# Shaping a minibinder for a DUF4333 domain

A phenylalanine on one of its strands offers a broad aromatic face at this site, with a mixed surface of threonines, acidic residues and small hydrophobic patches nearby. The target is a DUF4333 domain-containing protein from Nocardioides, and the binder has 86 residues.

Target sequence: MAFNLRGGLLRNLIGIGVAIAIGLGWWGFSTFKEKADAPDVGECVTVSGTTTDADVEEAECGGDDVLYKVTADDGDCDLESEVNYTVEVNGSDAVDLCLFWEVEPGDCIKEGTTSDEKVDCATNKGTTVAKVVSVEDSADAKCASKQEFAFANKKRDVTVCITPNV

Starting binder: NNDITEEDAIAFLLDLVERVKKIEIEDLTEEIFASLEAEFAEFASKITDPKLKEDAELDFDIFMFQVRRKYNNYQKNKEALKLLNQ

Predicted complex (target, then binder):
């Protein structure tokens, strides 16, 4: 992976140093476990940390705090709908994940400047909270009402129709 | 009579939308959002027709929802966007 060879290489080396310190406890057992444990495309995950130095854990889809599904692992993200998270591993390797919502009608999502999170609809009202009205099996689907907004992903061929939870 | 009419509310909201569209996404801030909300709240306080007030408030909320989503998406992805522009 040629992650940002000019500026990102120095940043990646600093992040790799931290990851090495954390991972050395079993380094001799599985040198590539972080990379082998990286979520596959189509798996649901939880995310913590920053977008450039993230902890991403595989999780069961539909969980209360499980919002994202992996759409790509090559950093080729649709930045209008997807979020790019970088998981750095030991050595010169890093994985750039592209994530999109895995949600159901009735879910509420509070949108933030670093990440989004599932929240309770009744206690979370406001213009930063999206309520999922429907999930359509086409990225080209139109939402039923002019007060609904299409949040689509071509890779998953899906449209999430949302309205503000106000 | 100086009652706020439907045409007045539409004109206010359209002017607000046009002003926000001229702000680059990089220049949007939480302070700007608070200022827009305060400006609308002052305008809406002058609306005496309850139905018109409710409609204007909904339209403003829908607009702010869209603007905040674009802002939040930009903030989440701004490091990736910087790399693409280099």
């Amino acid at each position: 992976m040629a992650f940002n060879l000019r500026g990102g290489l120095l940043r990646n080396l600093i992040g790799i140093g931290v990851a090495i310190a954390i991972g050395l406890g079993w380094w001799g057992f599985s040198t590539f476990k972080e990379k082998a444990d990286a979520p596959d495309v189509g798996e649901c995950v939880t995310v913590s940390g920053t977008t450039t130095d993230a902890d991403v854990e595989e999780a069961e889809c539909g969980g209360d705090d499980v919002l994202y599904k992996v759409t790509a692992d090559d950093g080729d993200c649709d930045l209008e709908s997807e979020v790019n998270y970088t998981v750095e591993v030991n050595g010169s390797d890093a994985v750039d994940l592209c994530l999109f919502w895995e949600v159901e009608p009735g879910d509420c999502i509070k949108e933030g400047t670093t990440s989004d999170e599932k929240v309770d609809c009744a206690t979370n009202k406001g213009t930063t909270v999206a309520k999922v009205v429907s999930v359509e099996d086409s990225a080209d689907a139109k939402c039923a009402s002019k007060q609904e907004f299409a949040f689509a992903n071509k890779k998953r061929d899906v449209t999430v129709c949302i309205t503000p939870n106000v | 009579n100086n009652d706020i009419t439907e045409e007045d509310a539409i004109a206010f909201l359209l002017d607000l939308v046009e002003r926000v569209k001229k702000i680059e996404i990089e220049d949007l801030t939480e302070e700007i959002f608070a200022s827009l909300e305060a400006e609308f709240a002052e305008f809406a306080s002058k609306i005496t027709d309850p139905k018109l007030k409710e409609d204007a408030e909904l339209d403003f909320d829908i607009f702010m929802f869209q603007v905040r989503r674009k802002y939040n998406n930009y903030q989440k992805n701004k490091e990736a966007l910087k790399l693409l522009n280099q």

All structures and binding effects here are computed in silico, not measured.

The binder initially docks through helix 3. Its Phe65 lies against target Phe149 and neighbouring residues, its Arg69 and Lys76 pair with target Glu111 and Asp116, and its Asn72, Asn73 and Asn77 hydrogen-bond to the target's backbone. Each candidate is made from, and compared with, the parent: the best design so far. Mutations always refer to the binder.

## Arg69Pro + Leu83Met

Here's the takeaway for this pair: predicted binding deteriorates sharply. The candidate has no reliable docking position. The parent's Arg69 forms a salt bridge with target Glu111 and rests on target Ile162, while Leu83 makes no lasting contact. Proline cannot supply that charge and lacks the backbone NH a helix needs, making it the likelier culprit.

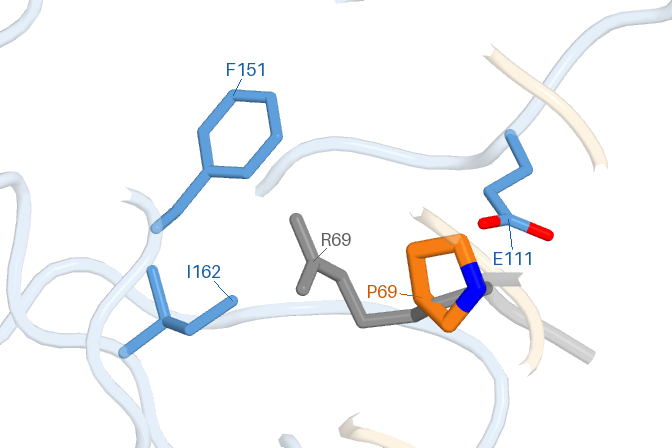
Arg69Pro near target Glu111, Phe151 and Ile162, with the old side chain gray, the new one orange and target residues blue. Throughout, dashed lines are the polar contacts of just the one model drawn; the text follows the consensus of the predictions, so the two can differ.

## Phe65Gly + Arg69Lys + Glu79Thr

Modelled with the target, this candidate is seemingly a far weaker binder. No convincing complex emerges. Glycine removes the ring that covers target Ala130, Phe149, Ile162, Thr163 and Pro164. Lysine keeps the charge at 69 but loses arginine's flat, multi-donor tip, and threonine shortens a side chain that touches target Thr52. Their effects cannot be separated.

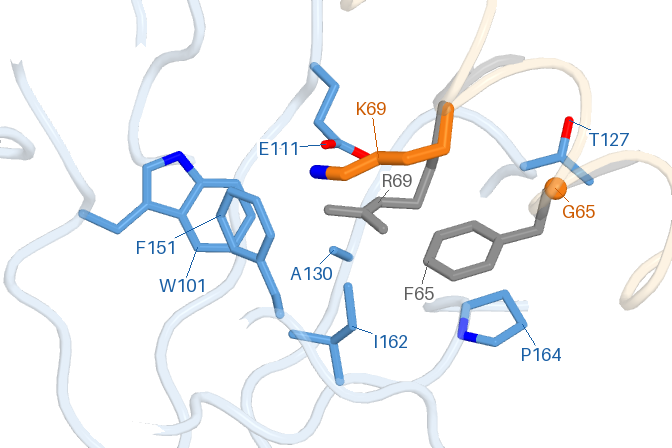
Phe65Gly and Arg69Lys overlaid on the parent's pose, near target Glu111, Ala130, Ile162 and Pro164.

## Phe65Thr + Asn72Leu

This candidate is predicted to associate much less readily than the parent. It docks differently, with Thr65 only grazing target Glu80. Leu72 loses asparagine's hydrogen bond to the backbone of target Glu111 and its contact with target Gly112. Plausibly, threonine is too small for the hydrophobic patch, and leucine's side chain has no hydrogen bond to offer.

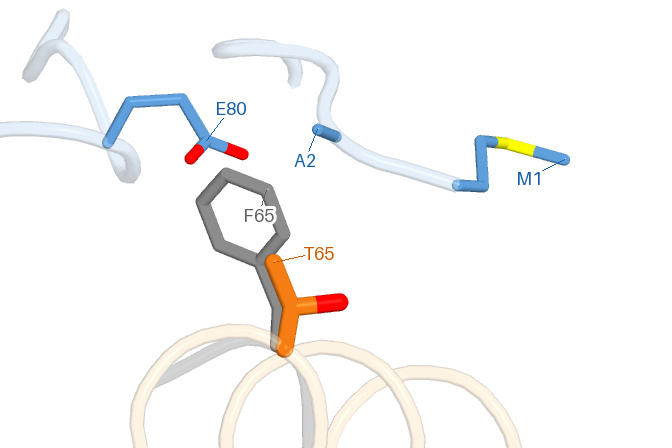
Phe65Thr near target Met1, Ala2 and Glu80, with the parent overlaid on the new pose.

## Leu58Arg + Ile62Met + Phe65Met

If these mutations are made, the binder is expected to bind far worse. In a different pose, residue 62 leaves target Gln147 and Phe149 for target Leu79. Met65 finds no stable partner, and Arg58 loses leucine's marginal contact with target Gln147. Reshaping three successive helical turns may remove the fit that positions the helix.

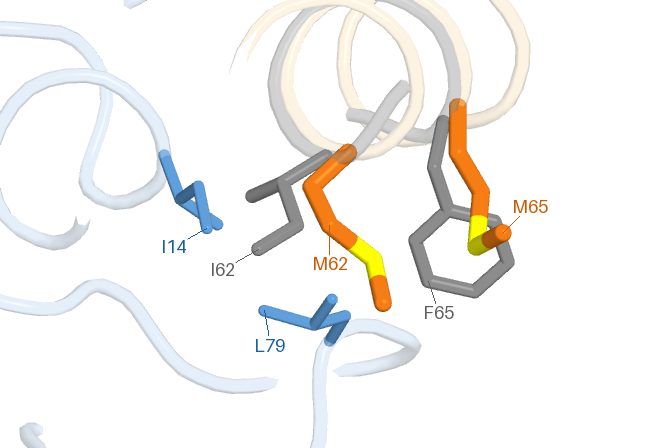
Phe65Met and Ile62Met with target Ile14 and Leu79, the parent overlaid on the new pose.

## Phe65Met + Leu83Met

The takeaway here is a large drop in predicted binding. Met65 still reaches target Ala130, Ile162, Thr163 and Pro164, but loses target Phe149. New contacts, from binder Ile62 to target Pro164 and binder Arg69 to target Phe151, do not compensate. Residue 83 stays off the interface, which suggests that position 65 needs an aromatic ring beyond mere hydrophobicity, although the mutation is not tested alone.

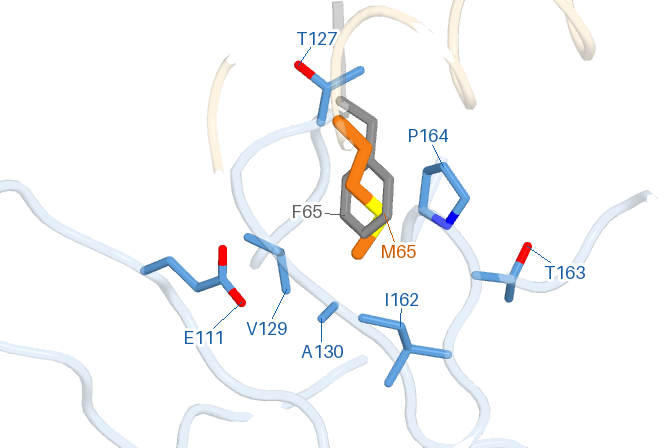
Phe65Met among target Ala130, Ile162, Thr163 and Pro164.

## Lys21Asn + Ile62Asn

In the modelled complex, this candidate appears to be a stronger binder. The pose shifts, and Asn62 keeps isoleucine's contact with target Phe149 while giving up target Gln147. Residue 21, in helix 1, has no persistent contact before or after. A polar residue may suit the edge of the patch, but the contacts do not explain the gain. Both mutations pass into the new parent.

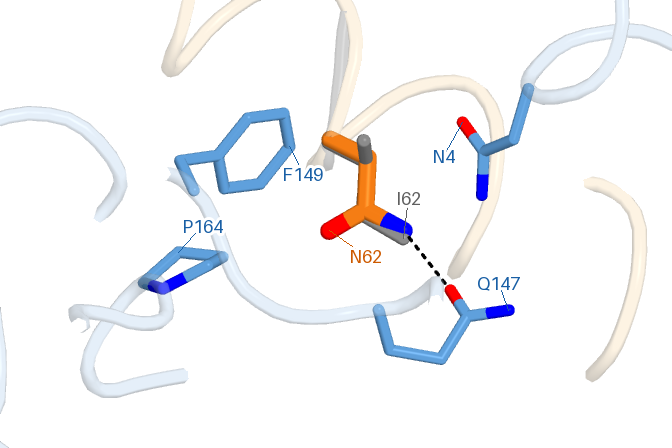
Ile62Asn near target Gln147, Phe149 and Pro164, with the previous binder overlaid on the new pose.

## Ala9Val + Asp55Glu + Leu84Arg

This candidate associates far less readily than the parent in the prediction. Its placement is uncertain. Binder Ala9 and Asp55 have no regular target contacts, and binder Leu84 only brushes target Leu79, so lost contacts hardly explain the result.

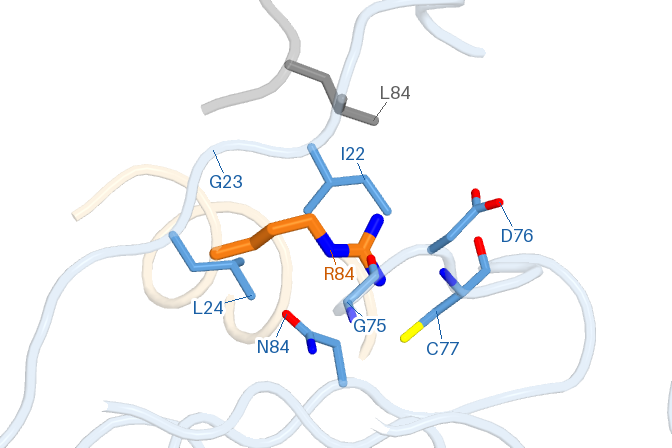
Leu84Arg overlaid on the parent's pose, near target Leu24, Asp76 and Asn84.

## Ile10Trp + Asn85Met

With these mutations, the binder is expected to bind about equally well. The pose shifts and the bulky Trp10 reaches target Leu5, where isoleucine had no partner. Residue 85 remains uninvolved. An added hydrophobic contact need not pay off, and the parent stays.

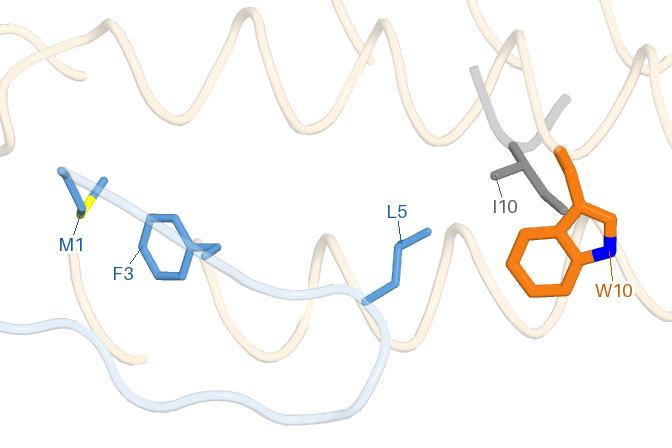
Ile10Trp beside target Met1, Phe3 and Leu5.

## Lys70Trp + Tyr71Thr

The takeaway for this pair is that computed binding falls steeply. No dependable pose remains. In the parent, Lys70 just reaches target Glu80 and Tyr71 rests on target Thr113. Trading a charge for bulk beside an acid, or losing the tyrosine ring, could each be costly.

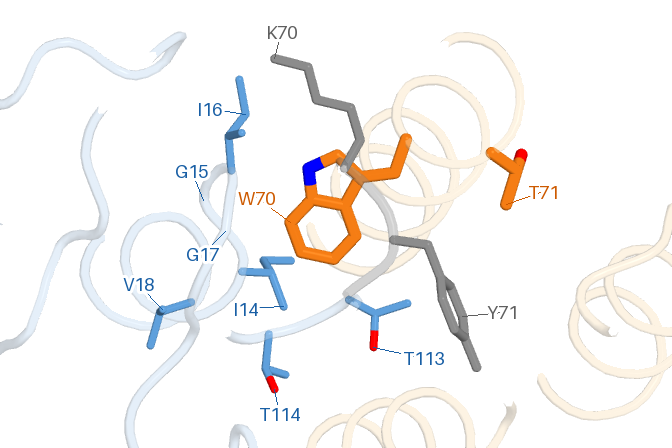
Lys70Trp and Tyr71Thr, with target Ile14, Ile16, Thr113 and Thr114.

## Ala9Pro + Arg69Ala + Asn73Ser

Modelled against the target, this candidate looks like a much weaker binder. It finds no settled position. Ala69 cannot form the salt bridge to target Glu111, and Ser73 may be too short for asparagine's hydrogen bond to the backbone of target Leu79. Pro9 could also disrupt helix 1.

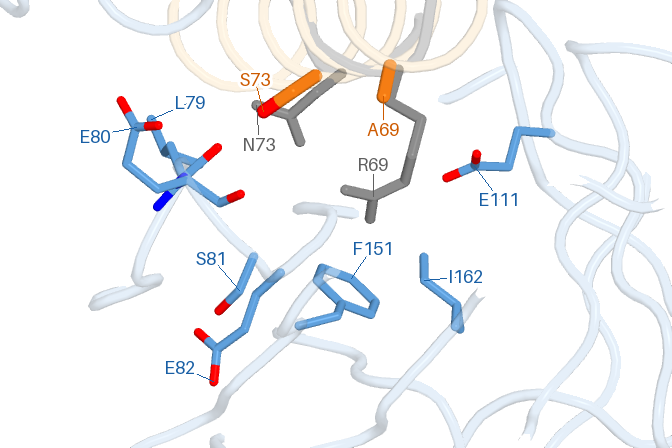
Asn73Ser and Arg69Ala overlaid on the parent's pose, near target Leu79, Glu111 and Ile162.

## Ala9Val + Phe65Gln + Lys76Leu

Predicted association is much poorer than the parent's. The binder docks differently: Gln65 abandons the hydrophobic patch to hydrogen-bond with target Glu80, and Leu76 lands on target Phe149. Gone are lysine's salt bridge to target Asp116 and its hydrogen bonds to the backbone of target Gly112 and Thr113. Residue 9 stays out of contact. Two likely anchors have been given the opposite chemistry at once.

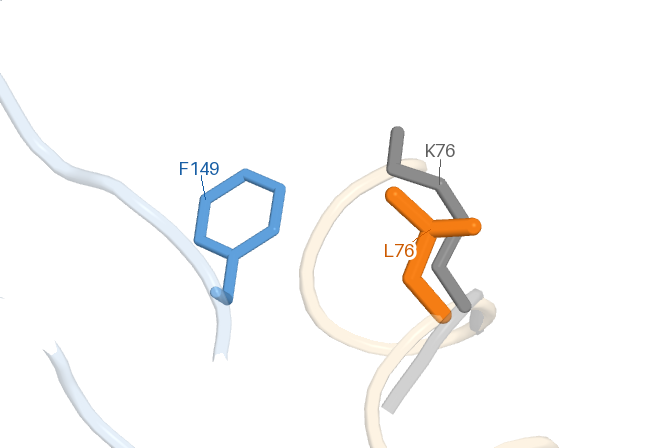
Lys76Leu beside target Phe149, with the parent overlaid on the new pose.

## Glu37Lys + Gln66Asn + Asn73Thr

If these mutations are made, the model expects far worse binding. It offers no trustworthy pose. The parent's Gln66 lies on target Phe149, its Asn73 bonds to the backbone of target Leu79, and its Glu37, in helix 2, skims target Thr127. Asparagine at 66 and threonine at 73 may both lack the necessary reach.

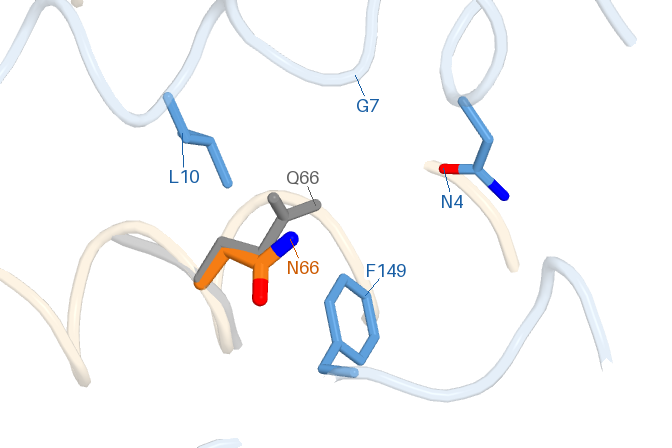
Gln66Asn overlaid on the parent's pose, near target Asn4, Leu10 and Phe149.

## Ile10Leu + Glu79His + Leu81Tyr

Here's the takeaway for this trio: predicted binding improves. With a shift in pose, binder His79 keeps glutamate's contact with target Thr52, adds target Thr51, and hydrogen-bonds to target Asn84. Binder Tyr81 retains leucine's packing on target Leu79 and adds a hydrogen bond to that residue's backbone. Leu10 makes no sustained contact. Rings that both pack and hydrogen-bond seem to suit this partly polar surface, though no single mutation can take the credit. All three carry forward.

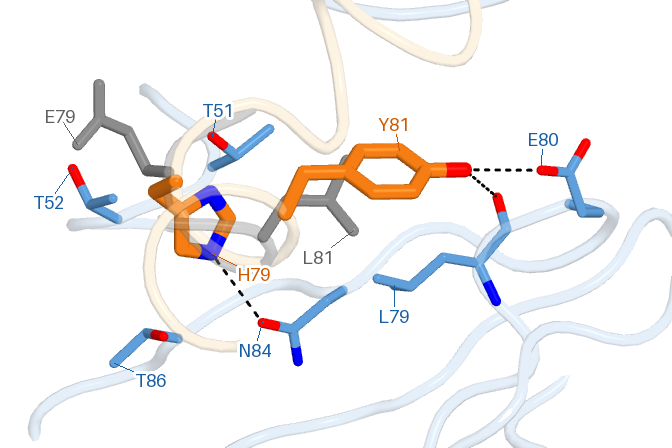
Glu79His and Leu81Tyr near target Thr51, Thr52, Leu79 and Asn84, with the previous binder overlaid on the new pose.

## Arg68Lys + Asn73Leu + Ala80Met

This candidate, modelled in the complex, is seemingly a weaker binder. Lys68 preserves arginine's contacts with target Thr127 and Thr128. Leu73 touches target Glu80 and Ser81 but loses the hydrogen bond to target Leu79. Met80 trades target Leu79 and Asn84 for target Val47, Val83 and Tyr85.

The pose shifts. Binder Tyr81 gains backbone hydrogen bonds with target Asp53 and Ala54, but binder Asn77 lets go of target Leu79, and binder Phe65 of target Thr127. The grip on target Leu79 may be worth more than the new contacts.

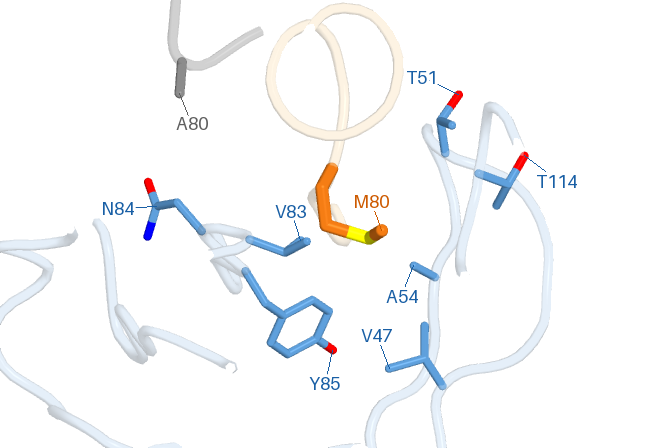
Ala80Met near target Val47, Val83 and Tyr85, with the parent overlaid on the new pose.

## Asn21Val + Ala56Ile + Arg69His

This candidate is computed to associate less readily than the parent. His69 hydrogen-bonds to target Glu111 and touches target Phe149 and Phe151, but loses the salt bridge and target Ile162. Binder Asn62 also leaves target Phe149, while binder Asn73 gains a bond to the backbone of target Glu80. Residues 21 and 56 remain off the interface, so the shorter, mostly neutral histidine is the likeliest cause.

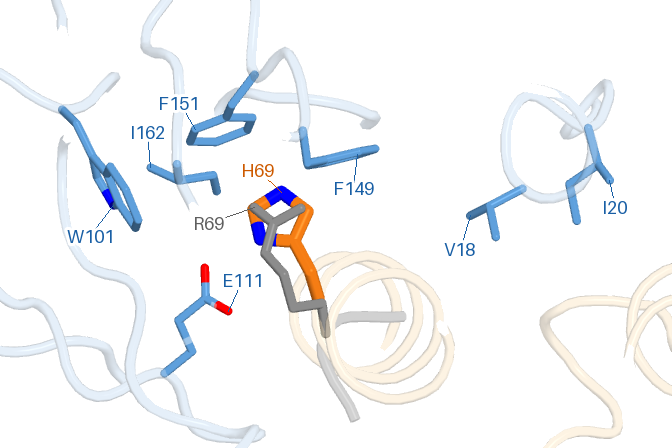
Arg69His among target Glu111, Phe149, Phe151 and Ile162.

## Glu24Lys + Leu84Ala

If this pair is introduced, binding is predicted to stay about the same. Residue 24 sits in a loop without stable target contacts, and Ala84 loses only a glancing touch on target Leu79. Both positions seem peripheral, and the parent is retained.

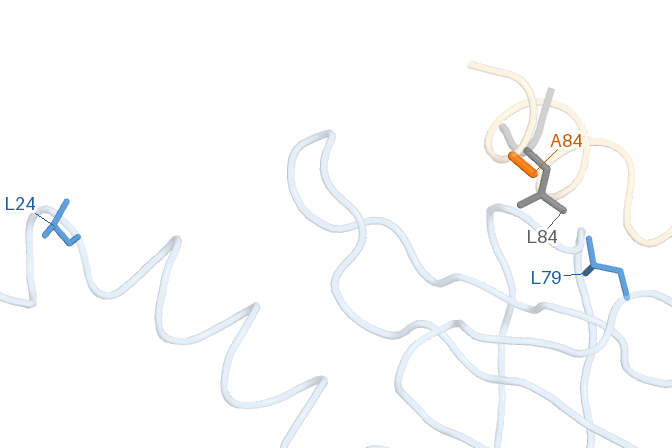
Leu84Ala near target Leu24 and Leu79.

## The resulting design

The best design carries Ile10Leu + Lys21Asn + Ile62Asn + Glu79His + Leu81Tyr. It is predicted to bind better than the starting binder, with a confidently modelled interface.

Final sequence: NNDITEEDALAFLLDLVERVNKIEIEDLTEEIFASLEAEFAEFASKITDPKLKEDAELDFDNFMFQVRRKYNNYQKNKHAYKLLNQ

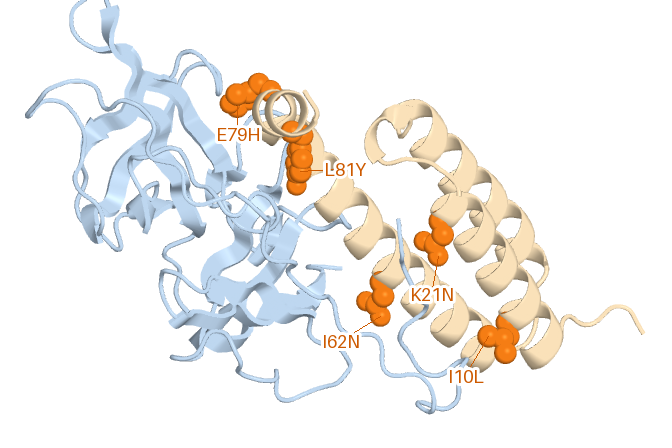
The final complex, with the target pale blue, the binder pale orange and the side chains changed from the start as orange spheres.

## What this target wants

The predictions favor an intact helix 3 carrying the interface. Because every candidate combines mutations, preferences at individual positions are inferences.

Binder position 65 favors phenylalanine against target Phe149, Ile162 and Pro164, flanked by Asn62 and Gln66. Position 69 favors arginine, whose length and flat, charged tip appear to suit target Glu111 and Ile162. Lysine at 76 complements target Asp116. Asparagines at 72, 73 and 77 supply hydrogen bonds to the target's backbone. Near the helix end, the predictions favor His79 and Tyr81, which combine packing with hydrogen bonding, and a small alanine between them.

They argue against replacing the ring at 65, placing proline within helices, shortening the polar side chains that reach the target, or exchanging those side chains for hydrophobic ones.